# Mutations at the interface of a nanobody and a DUF3788 family protein

A surface that mixes acidic and nonpolar side chains poses a chemical problem: a binder must cover the hydrocarbon without leaving nearby carboxylates stripped of water and unpaired. The site studied here, on a DUF3788 family protein from Lachnospiraceae, presented such a mixture along a helix and an adjoining loop. All structures and binding changes were computed, and none was checked by experiment.

Target sequence: MAKSIYLEKAMLSDELTLAVEVSGYKQQWDEIIRYLAETYVDFSQEWKYYGKAWGWTLMLKSKSKTLCYITPAQEYFQVSVIFNDKGRALAAAYDLPETVLQAVEASKSNPKNIPYDFDIRTNTDTDIAKRLIEIRSKT

Starting nanobody (VHH): QVQLQESGGGLVQAGGSLRLSCAASGSVSSISAMGWYRQAPGKQREFVAISLGGRLLYAGSVKGRFTISRDNAKNTVYLQMNSLEPEDTAVYYCNVYKAGTHYWGQGTQVTVSA

Residues were numbered sequentially along each chain, without an antibody numbering scheme. Each mutant was made from, and compared with, the current lead, initially the starting nanobody. All mutations were in the binder.

## 1. A99R

A99, in CDR3, only grazed target D14. The A99R mutation was predicted to leave affinity essentially unchanged, and it was not kept. Arginine also made only marginal contact with D14, so placing a positive charge near the carboxylate was apparently not enough to form a salt bridge.

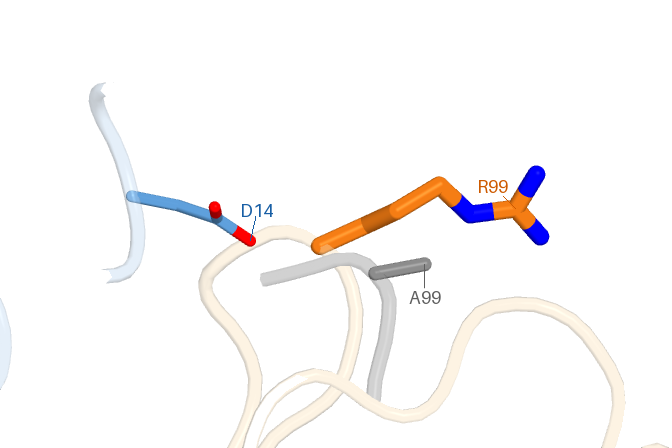
A99R beside target D14, with the old side chain in gray, the new one in orange and the target in blue. The close-ups each come from a single predicted structure, whose polar contacts are dashed; only those that persist from model to model count as bonds in the text.

## 2. L52T

L52, in CDR2, lay against E15, L18 and A19 of the target helix. When L52T was introduced, predicted binding weakened, and the lead stood. Threonine touched only E15, and binder S32 lost its own contact with that residue. The shorter, more polar side chain probably could not cover the nonpolar patch.

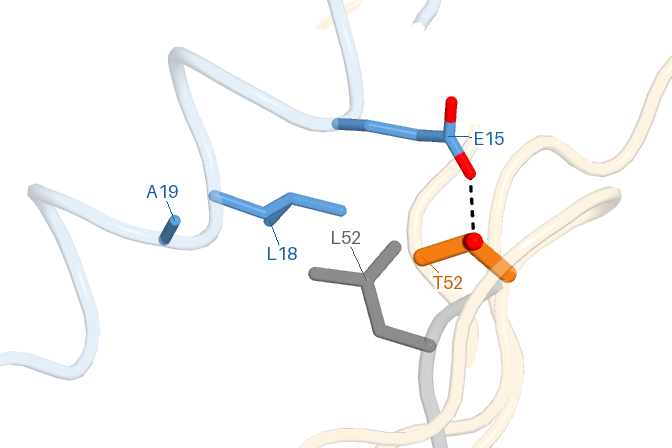
L52T with target E15, L18 and A19.

## 3. Y97T

Y97, in CDR3, rested on target D14 and L18 and hydrogen-bonded to the D14 backbone. Y97T made the binder bind worse in the prediction and was dropped. The mutant could not be placed reliably, but threonine presumably lacked the reach and surface of the ring.

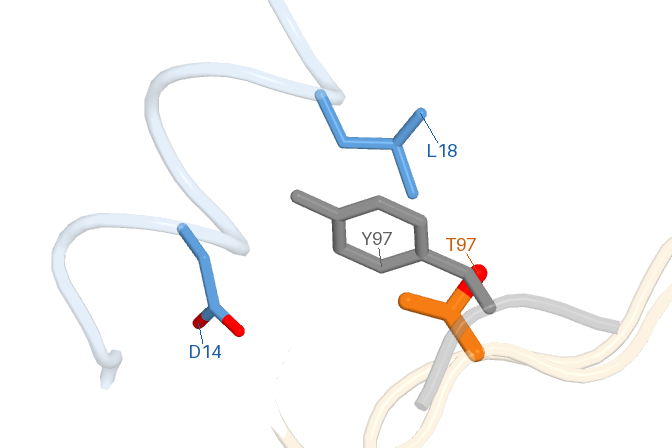
Y97T with target D14 and L18.

## 4. S32L + G100P

S32, in CDR1, touched target E15, while the backbone of G100, in CDR3, hydrogen-bonded to target D14. Computed binding for S32L + G100P was much weaker than for the current lead, and both were discarded. No dependable complex emerged. Proline lacks an amide hydrogen and leucine cannot pair with a carboxylate, so either could have been responsible.

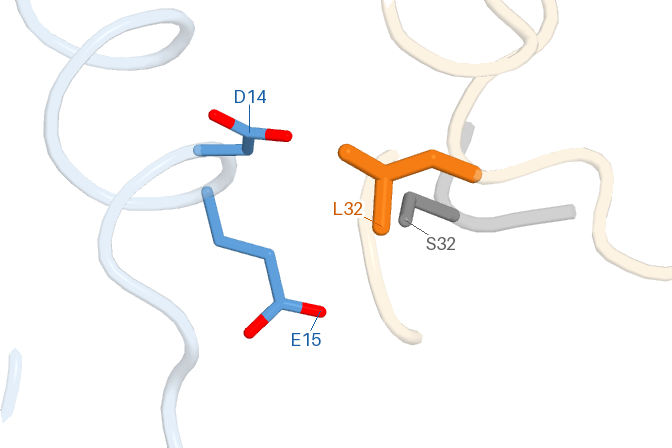
S32L with target D14 and E15.

## 5. Y97K

This mutant replaced the ring lying over target D14 and L18 with lysine. Y97K severely compromised predicted affinity and was rejected. Its position on the target was uncertain. Any attraction to D14 seemingly failed to compensate for putting a flexible, charged chain beside L18.

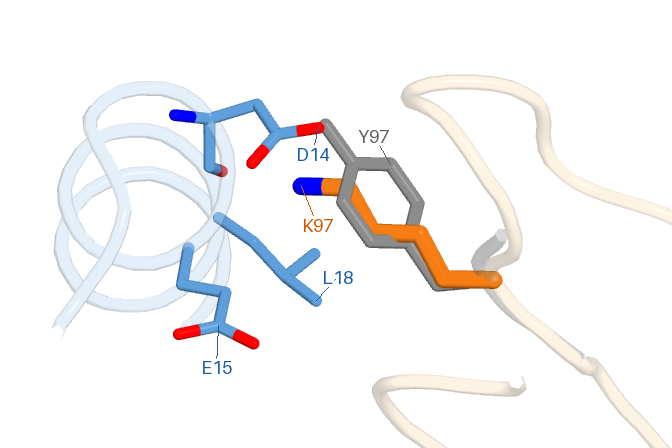
Y97K laid onto the earlier design's pose, with target D14, E15 and L18.

## 6. L52W

Tryptophan replaced the leucine that contacted target E15, L18 and A19. With L52W in the lead, modelled binding fell sharply, and leucine was retained. The binding mode was unresolved; the indole may have been too large for the space against the helix.

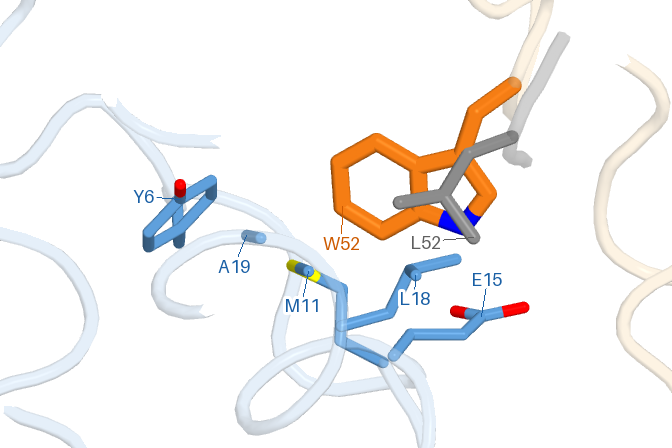
L52W with target Y6, M11, E15, L18 and A19.

## 7. H102D

H102, in CDR3, hydrogen-bonded to target E21. H102D was predicted to make the nanobody a far poorer binder and was not kept. No reliable geometry was obtained, but aspartate would have replaced a hydrogen-bond donor with a negative charge facing another, a likely source of repulsion.

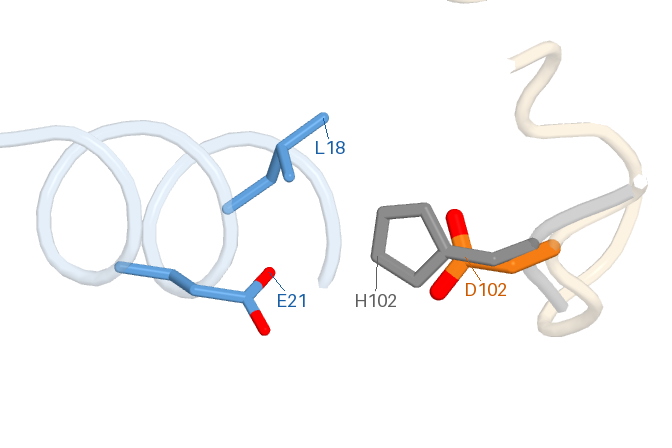
H102D laid onto the earlier design's pose, with target L18 and E21.

## 8. Y97F

Y97F removed the hydroxyl from the ring that covered target D14 and L18 and bonded to the D14 backbone. Predicted binding improved, and this mutant became the current lead. Phenylalanine kept both packing contacts without the hydrogen bond, and binder S32 gained a hydrogen bond to target E15. The nonpolar ring thus appeared to matter more than the hydroxyl, whose bond may not have repaid the cost of shedding water.

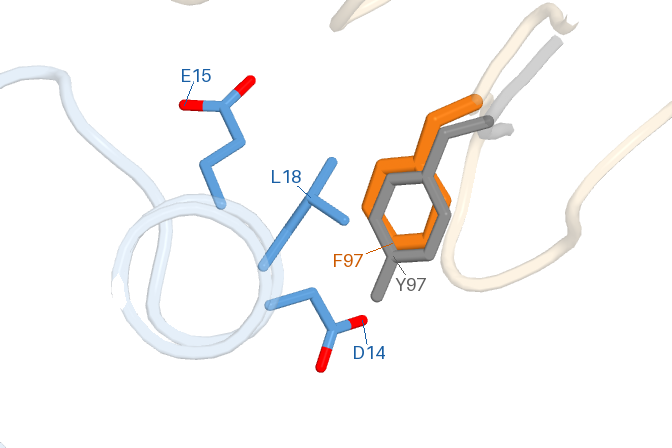
Y97F with target D14, E15 and L18.

## 9. R55F + F97H

In the current lead, CDR2 residue R55 leaned on target Y6 and hydrogen-bonded to the I5 backbone, while F97 covered D14 and L18. R55F + F97H greatly reduced predicted affinity, and neither was adopted. The complex was poorly defined. Phenylalanine could not make the hydrogen bond, and histidine brought polarity next to L18, but their effects could not be separated.

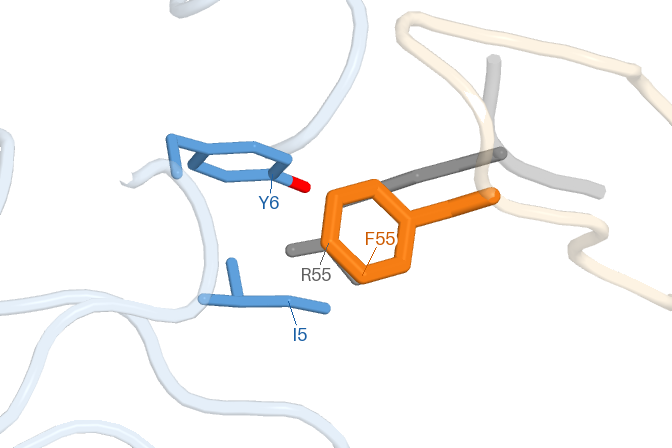
R55F with target I5 and Y6.

## 10. L52Q

Glutamine replaced the leucine spanning target E15, L18 and A19. When L52Q was introduced, computed binding weakened greatly, leaving the lead unchanged. No trustworthy placement was found. Because glutamine is close to leucine in size, its polar amide was the likelier fault.

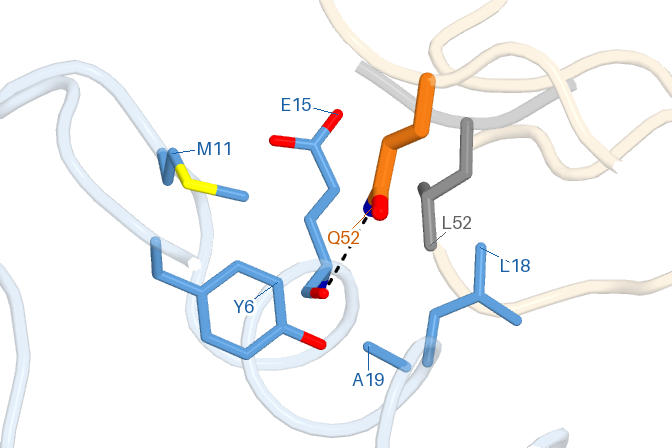
L52Q with target Y6, M11, E15, L18 and A19.

## 11. A33L + L57Y

A33, in CDR1, lay at the edge of contact with target L18, and L57, in CDR2, touched target A19. A33L + L57Y made the binder bind far worse in the model, and the pair was dropped. Its orientation could not be established. Both mutations added bulk facing the helix, so crowding at either position was plausible.

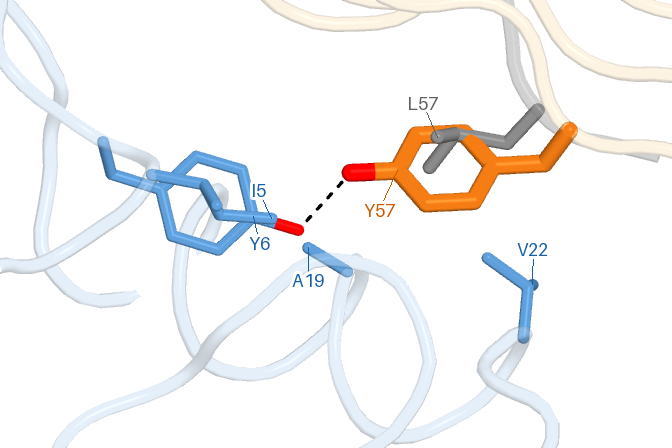
L57Y with target I5, Y6, A19 and V22.

## 12. R55Y

R55 met the target loop at Y6 and the I5 backbone. Predicted binding for R55Y was stronger than for the current lead, which it replaced, with F97 retained. Tyrosine packed against Y6, E8 and M11 and hydrogen-bonded to the L7 backbone, although binder S32 lost its bond to target E15. The gain probably came from covering more of the loop while still supplying a polar partner for its backbone.

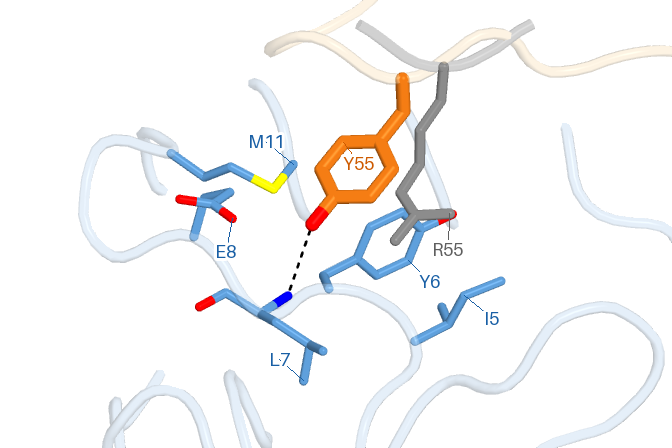
R55Y with target I5, Y6, L7, E8 and M11.

## 13. L57P

L57 rested on target A19. The L57P mutation caused a large loss of predicted affinity and was rejected. Proline touched V22 instead, and binder S32 regained its hydrogen bond to target E15. These contacts hardly explained so large a loss; proline may have distorted the CDR2 backbone.

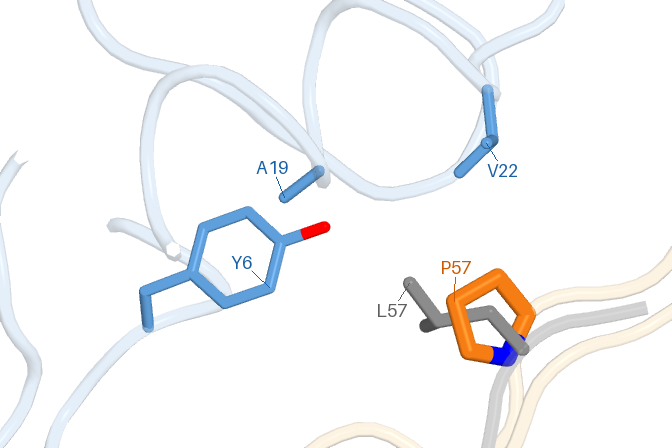
L57P with target Y6, A19 and V22.

## 14. Y55R + H102F

Y55 contacted target Y6, L7, E8 and M11, and H102 bonded to target E21. When Y55R + H102F was introduced, modelled binding was much weaker, and the lead was kept. The mutant had no well-defined position. Restoring arginine undid the preceding gain, but that earlier design had a defined interface, suggesting that H102F also did harm.

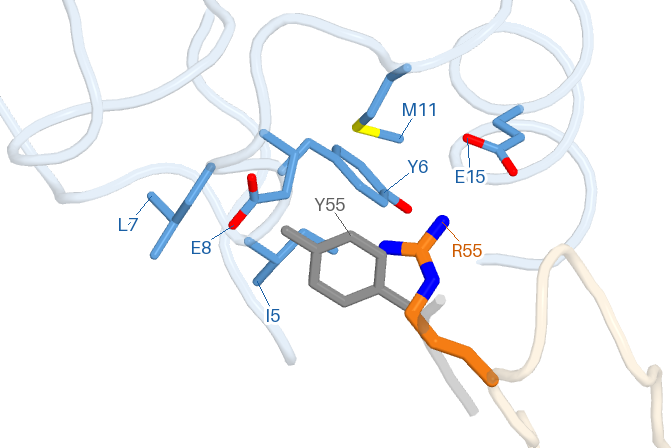
Y55R with target I5, Y6, L7, E8, M11 and E15.

## 15. Y55Q + F97Y

These mutations altered both the ring on the target loop and the ring over target D14 and L18. Y55Q + F97Y was predicted to make binding far worse and was discarded. Glutamine made only a hydrogen bond to the I5 backbone, and Y97 touched only L18. Packing diminished at both positions, so both may have contributed.

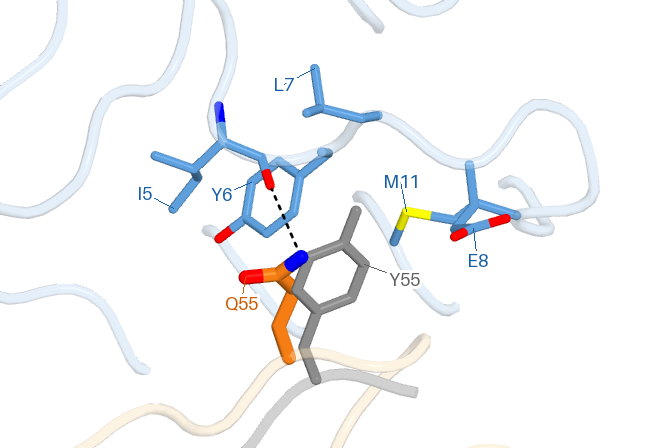
Y55Q with target I5, Y6, L7, E8 and M11.

## 16. Y55E

Glutamate replaced the tyrosine that packed against target Y6, E8 and M11 and bonded to L7. Computed binding for Y55E fell far below that of the current lead, and tyrosine stayed. Only the Y6 contact survived, and binder I50 lost contact with target L18, although S32 again bonded to E15. Lost packing and a negative charge near target E8 were the probable causes.

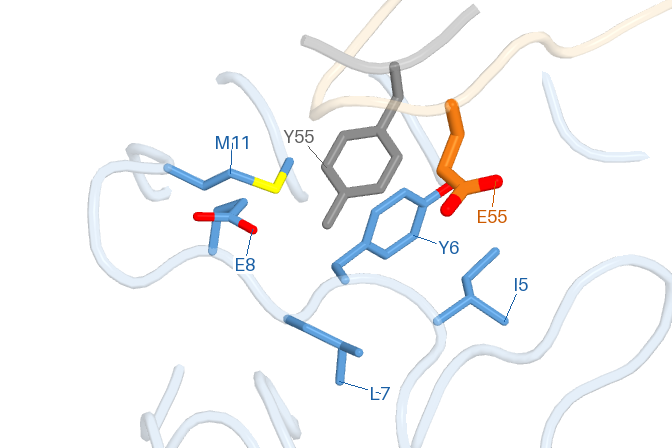
Y55E with target I5, Y6, L7, E8 and M11.

## 17. S32N + L52I

S32 touched target E15, and L52 covered E15, L18 and A19. S32N + L52I raised predicted affinity, and both were carried forward. Asparagine packed against E15 and hydrogen-bonded to it, while isoleucine preserved all three of leucine's contacts. Binder L57 gained contact with target V22, and I50 lost contact with L18. Pairing the carboxylate while keeping nonpolar cover plausibly helped, but neither mutation was tested alone.

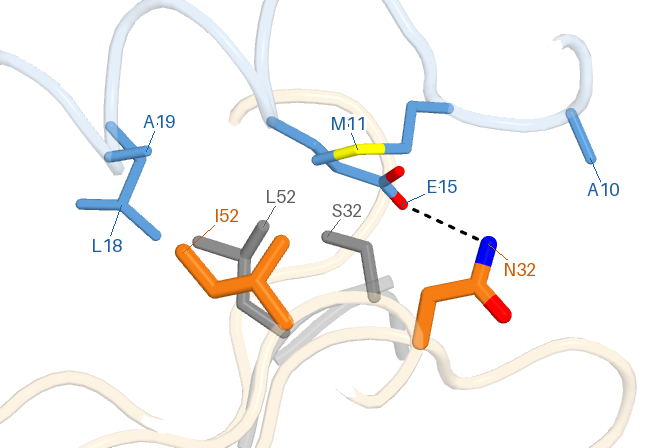
L52I and S32N with target A10, M11, E15, L18 and A19.

## The final design and the preferences of the site

The best design carried S32N + L52I + R55Y + Y97F. It was predicted to bind far better than the starting nanobody, with a confidently modelled interface.

Final sequence: QVQLQESGGGLVQAGGSLRLSCAASGSVSSINAMGWYRQAPGKQREFVAISIGGYLLYAGSVKGRFTISRDNAKNTVYLQMNSLEPEDTAVYYCNVFKAGTHYWGQGTQVTVSA

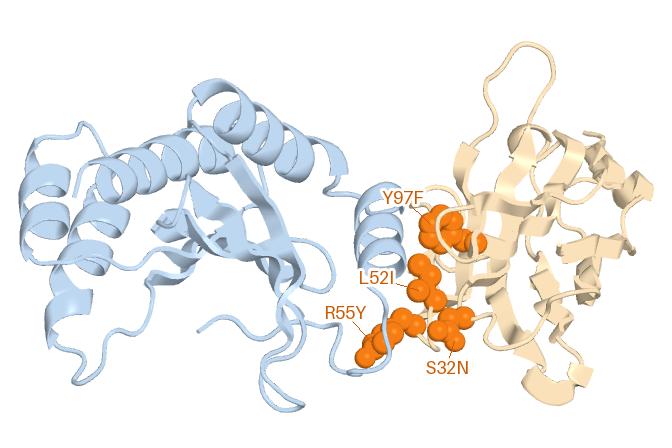
The final complex, with the target in pale blue, the binder in pale orange and side chains that differ from the start as orange spheres.

The predictions favored closely fitted nonpolar cover for the target helix: phenylalanine at binder position 97 over D14 and L18, leucine or isoleucine at 52 over E15, L18 and A19, and leucine at 57 over A19 and V22. Framework F47 also covered V22. For the target loop they favored tyrosine at 55, which combined broad packing with a backbone hydrogen bond.

Polar groups completed the modelled interface, with binder N32 bonding to target E15, the G100 backbone bonding to D14, and framework K63 forming a salt bridge with E75. Histidine was preferred at 102, although it finally packed against L18 instead of bonding to E21. A hydrogen bond alone was a poor guide, since the one from S32 to E15 appeared in both improved and weakened mutants.

The predictions disfavored polar or oversized side chains at 52, small or charged ones at 97, proline at 57, and acidic residues at 55 or 102, near the target's own carboxylates.